# Shaping a minibinder against a Mycoplasma phosphoesterase

The starting design was a 65-residue minibinder lying mostly across the loops of a Mycoplasma phosphoesterase, or possibly one domain of it.

Target sequence: MKKILAISDNHGNKKIVDKILSIEEYDLAIHLGDSEFDSKWANSRFDYAVEGNNDFNGLPLEIKFTFEGLNFLIMHGHTRGIYVHNWDNLPIKIAKQENIDVLIHGHSHIPYIIEKQGVFTSCPGSTTIPRTSDGPTYSVYTIKNRKIYGEIKSIPML

Starting binder: MKLFDFDEDGIFTEEDARRLRQLMIENGIDEELADIVSRAMLAEGYYPDPEEYAEFYAAWLRDNQ

The binder's N-terminal loop ran alongside target Arg131 to Ser133, making backbone hydrogen bonds. Its second helix covered target His11, Asn13 and Ile129, while its third laid aromatic side chains along the target loop from Thr128 to Pro136.

All structures and binding effects here came from calculation, not experiment. Each round was compared with the parent, the best design up to then.

## Round 1: E44Q

Binder Glu44, in helix 2, touched target His11 and hydrogen-bonded to Asn54, close to the like charges of Asp9 and Asp34. With glutamine there, predicted affinity decreased sharply. Gln44 hydrogen-bonded to His11 and Asn54, but binder Lys2 lost its bonds to target Ser133. That distant loss may have outweighed any relief of repulsion.

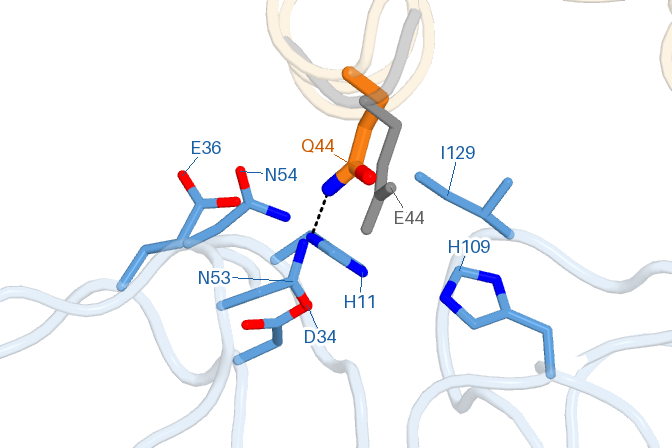
E44Q near target His11, Asp34 and Asn54, with the old side chain gray, the new one orange and target residues blue. These views use one predicted model apiece and draw its polar contacts as dashes; the text counts only contacts that most of the models share.

## Round 2: E44H

Histidine next replaced the same glutamate beside target His11 and Asn54. Computed binding went down. His44 hydrogen-bonded to target Glu36 and Asn54, yet binder Lys2 again let go of Ser133, suggesting that local gains came at the N-terminal loop's expense.

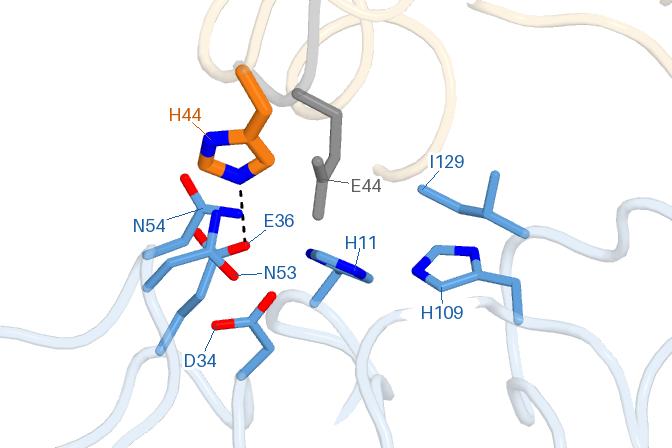
E44H with target His11, Glu36 and Asn54.

## Round 3: P48M

Binder Pro48, in the loop before helix 3, had no lasting contact with the target. The swap increased predicted affinity, and this design became the parent. Met48 made no stable contact either, so the benefit was probably indirect, perhaps from freeing the backbone of proline's ring. Binder Phe4 gained contact with target Ser133, while Phe6 left Arg131.

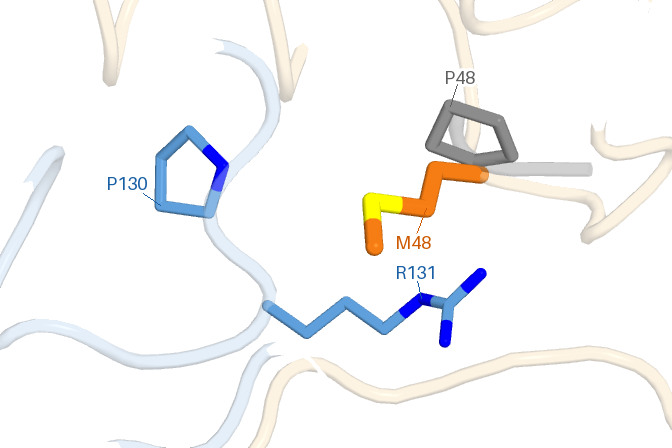
P48M with target Pro130 and Arg131.

## Round 4: F4D/Y53L

Binder Phe4 lay against target Arg131, Thr132 and Ser133, bonding backbone to backbone with Arg131. Tyr53, in helix 3, hydrogen-bonded to the backbone of target Pro130. By the model, the double variant was far less likely to bind. It could not be placed reliably on the target, so neither swap could be singled out.

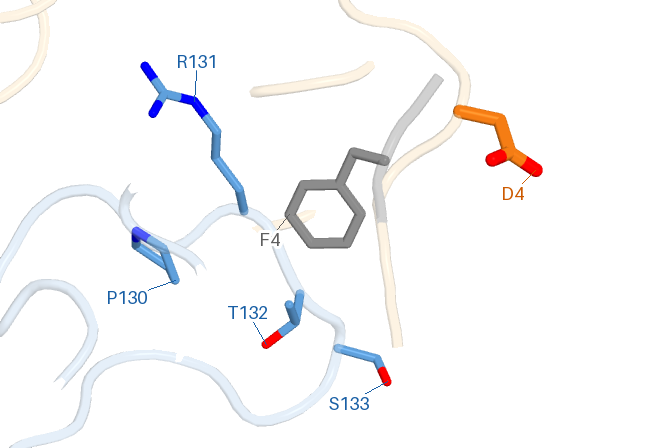
F4D with target Pro130 through Ser133.

## Round 5: E44Y

In the current parent, binder Glu44 touched target His11, His109 and Ile129, hydrogen-bonded to Asn54 and formed a salt bridge with Arg131, still near Asp34. Tyrosine was predicted to be very harmful. It retained only the His109 contact, and binder Val37 lost target Ile129. The bulky ring may have crowded helix 2 out of position.

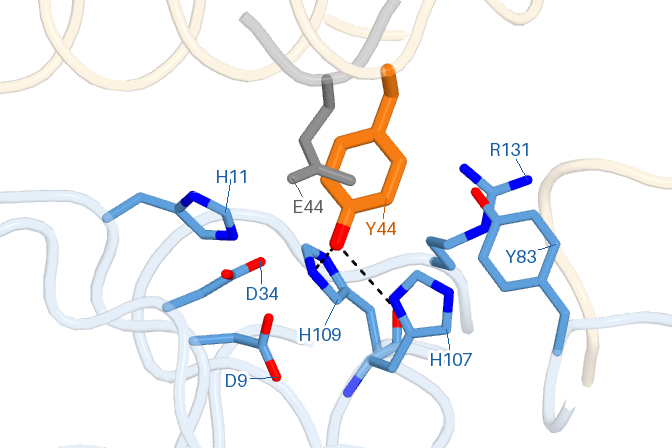
E44Y with target His11, His109 and Arg131.

## Round 6: F4N/Y53T

Small polar residues replaced binder Phe4, on target Arg131 to Ser133, and Tyr53, bonded to Pro130. Computed binding fell steeply. Asn4 preserved the backbone bond to Arg131 but lost Ser133, and Thr53 made no lasting contact. Lost nonpolar surface, the missing tyrosine hydrogen bond, or both could have been responsible.

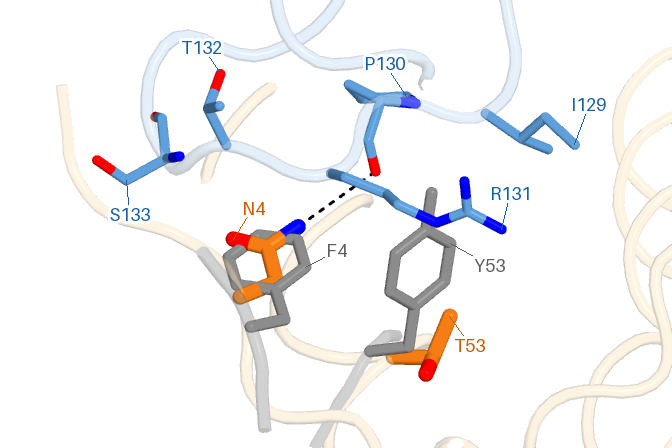
F4N/Y53T with target Ile129 through Ser133.

## Round 7: E44R

This swap reversed the charge of binder Glu44, which sat between target Asp34 and Arg131. Predicted affinity dropped a long way. Arg44 found no stable partner, and binder Met1, Phe4 and Val37 also shed contacts. Its length, or repulsion from target Arg131, may have outweighed any attraction to Asp34.

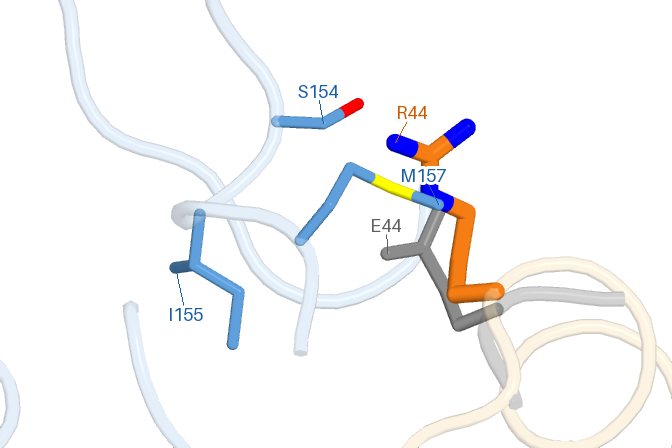
E44R with target Ser154, Ile155 and Met157, the old binder laid onto the new pose.

## Round 8: Y46F/M48I

Binder Tyr46 rested on target Arg131, while Met48, in the same loop, had no regular partner. The pair was predicted to be harmless but no real help, and the parent stayed. Phe46 still rested on Arg131, and Ile48 remained off the target, suggesting that the tyrosine hydroxyl mattered little.

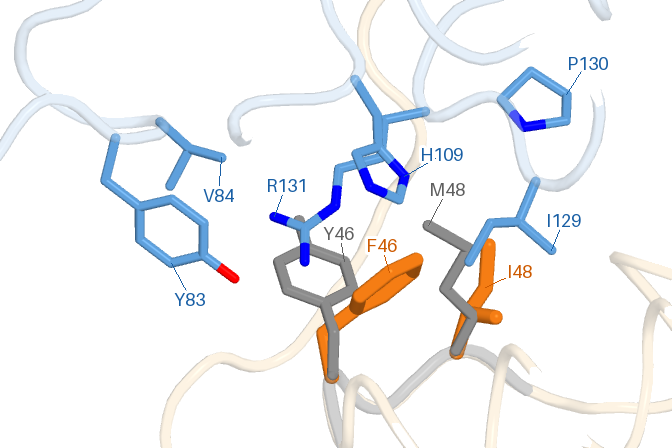
Y46F/M48I with target Tyr83, Val84 and Arg131.

## Round 9: Y57H

Binder Tyr57, in helix 3, hydrogen-bonded to the backbone of target Thr128 and nestled against Pro130 and Pro136. Histidine made the design much less likely to bind, by the model. His57 held none of these contacts. Its smaller ring probably could neither cover the prolines nor reach the backbone.

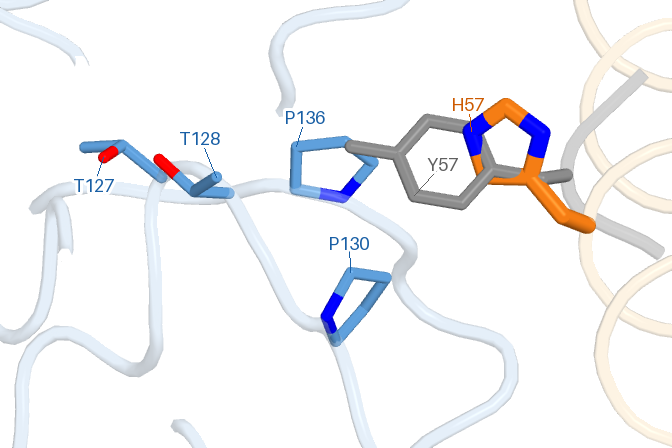
Y57H with target Thr128, Pro130 and Pro136.

## Round 10: E32D/E44R

Both swaps lay in helix 2, where binder Glu32 formed a salt bridge with target Lys15 and Glu44 another with Arg131. Computed binding went far down. The shorter Asp32 only grazed Lys15, and Arg44 touched His11 and Ile129 without a salt bridge. Since E44R alone had been very harmful in the model, the cost of E32D remained unclear.

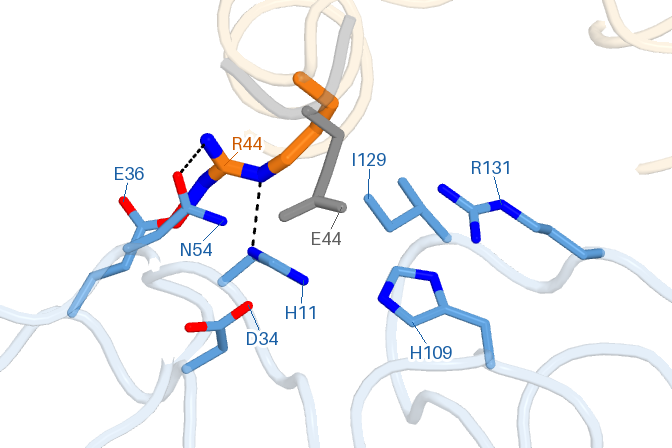
E44R with target His11, Ile129 and Arg131.

## Round 11: F4L/E44Q

Leucine replaced binder Phe4, on target Arg131 to Ser133, and glutamine replaced Glu44, with its contacts to His11, Asn54, His109, Ile129 and Arg131. Predicted affinity increased, and both swaps passed into the new parent.

Leu4 kept the backbone bond and still touched target Arg131 and Thr132, whereas Gln44 touched only Ile129. Binder Phe6 regained target Arg131, and Phe56 reached Pro130. E44Q had fared badly in round 1, but this time it accompanied Leu4 and Met48, and Lys2 stayed bonded to target Ser133. Removing a charge near target Asp34 may have paid off only in that setting, or F4L may have supplied the gain.

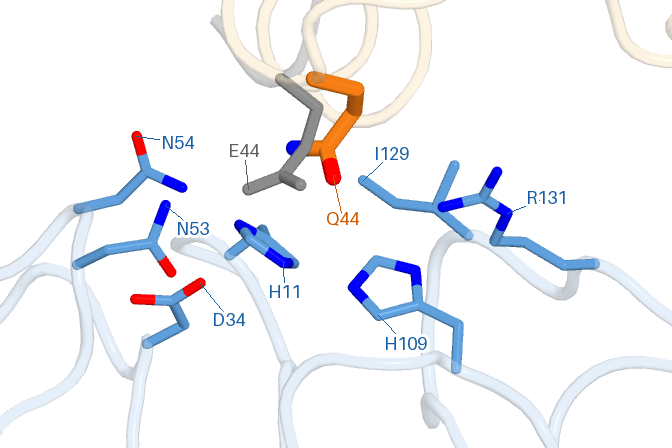
E44Q with target Asp34, Ile129 and Arg131.

## Round 12: A43Y

Binder Ala43, in helix 2, just brushed target Asn54. Tyrosine left computed binding essentially unchanged and was not kept. The ring also only skimmed Asn54, so this position apparently offered room but little to grip.

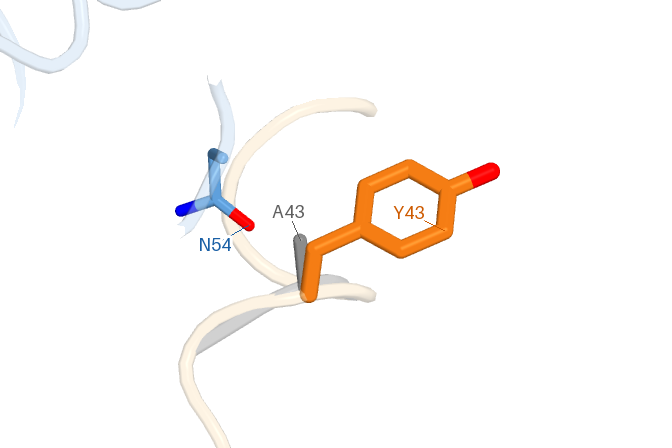
A43Y with target Asn54.

## Round 13: K2T/W60L

Binder Lys2 bonded through its backbone to target Ser133. Trp60, in helix 3, hydrogen-bonded to the backbone of target Asp134 and spread over Gly135, Pro136, Ser154 and Ile155. Together the swaps were predicted to be harmful. Thr2 kept the backbone bonds, while Leu60 touched only Gly135, making loss of the broad indole ring the likelier cause.

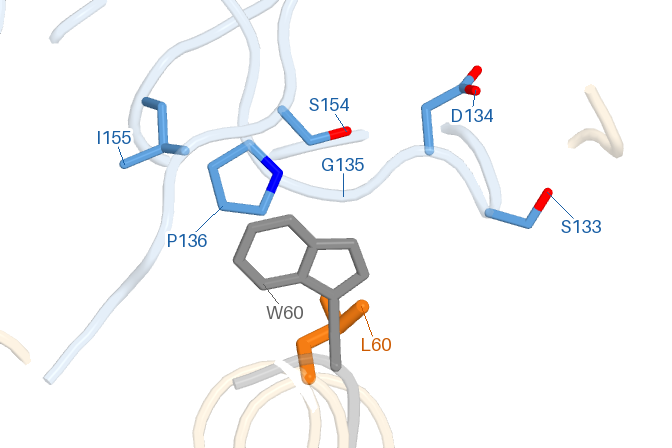
W60L with target Ser133 through Pro136, Ser154 and Ile155.

## Round 14: F6Q/Y46E

Two binder loop residues changed: Phe6, which touched target Val84 and Arg131, and Tyr46, also on Arg131. The result was less likely to bind, by the model. Glu46 gained a salt bridge with Arg131 and a hydrogen bond to target Tyr83, but Gln6 lost hold of the target. The new polar contacts perhaps could not repay the lost aromatic packing.

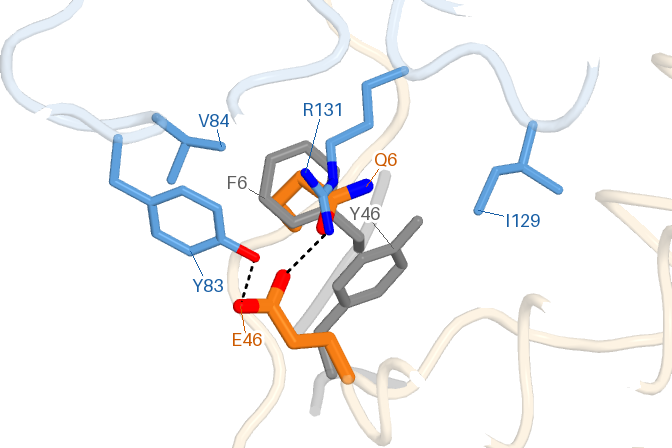
F6Q/Y46E with target Tyr83, Val84 and Arg131.

## Round 15: E8S/W60N

Binder Glu8, in the N-terminal loop, touched target Val84 and hydrogen-bonded to His85, while Trp60 covered the patch around Pro136. Predicted affinity decreased. Ser8 had no lasting contact, and Asn60 only skimmed target Ser133 to Pro136. Both side chains were probably too short, though their effects could not be separated.

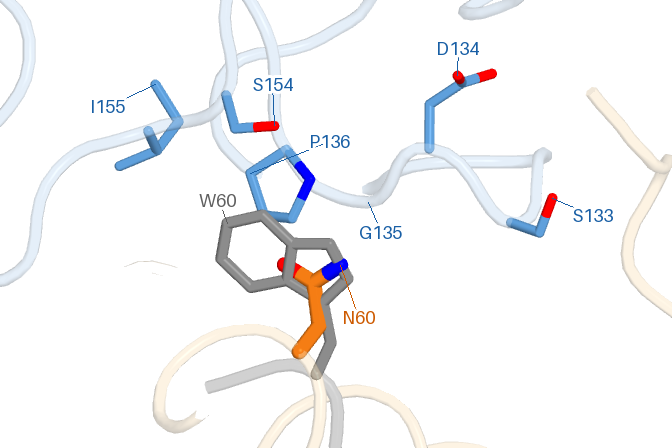
W60N with target Ser133 through Pro136, Ser154 and Ile155.

## Round 16: F6K/E32S

Binder Phe6 sat on target Val84 and Arg131, and Glu32 paired with Lys15. With lysine and serine in their places, computed binding plunged. The binder adopted a different pose, with neither new residue engaged. Removing a nonpolar contact and a salt bridge together may have unseated it.

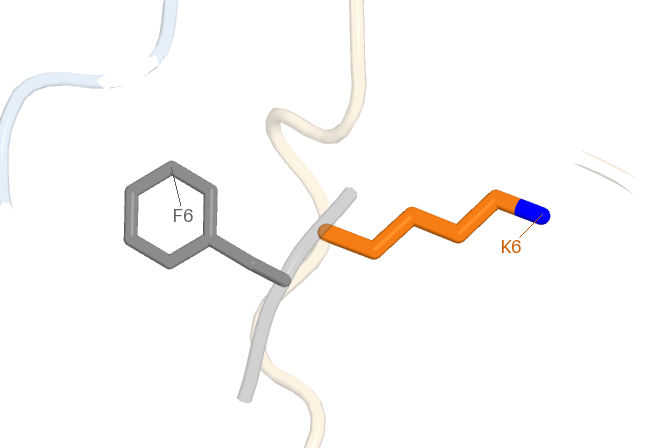
F6K, with the old binder laid onto the new pose and no target residue near enough to draw.

## What this target wants from a binder

The best design came from round 11 and carried F4L/E44Q/P48M. Its predicted affinity was far above the starting design's, and its interface was modelled with confidence.

Final binder: MKLLDFDEDGIFTEEDARRLRQLMIENGIDEELADIVSRAMLAQGYYMDPEEYAEFYAAWLRDNQ

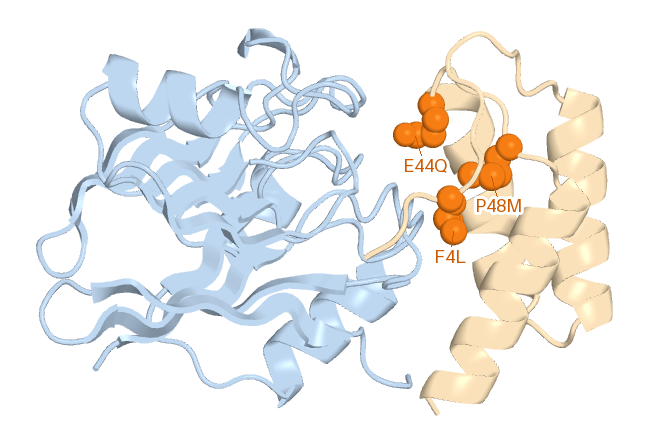
The final complex, with the target pale blue, the binder pale orange and side chains differing from the start as orange spheres.

The predictions favored a close hold on the target loop from Thr128 to Pro136. Binder positions 2 and 4 supplied backbone hydrogen bonds, with a nonpolar side chain such as leucine at 4. Helix 3 did best with large aromatics able to bond to the target backbone. The evidence was clearest for Tyr57, since Tyr53 and Trp60 changed only in paired swaps.

Paired swaps also supported keeping binder Phe6 on target Val84, Glu8 at His85, Glu32 at Lys15 and an aromatic at position 46 on Arg131. Binder position 48 did better with methionine than proline, while position 43 seemed indifferent to added bulk.

At binder position 44, the model favored glutamate or, alongside Leu4 and Met48, glutamine. The changes to avoid were histidine, tyrosine or arginine there, and small or polar replacements for the contacting aromatics, even when these added a hydrogen bond or salt bridge.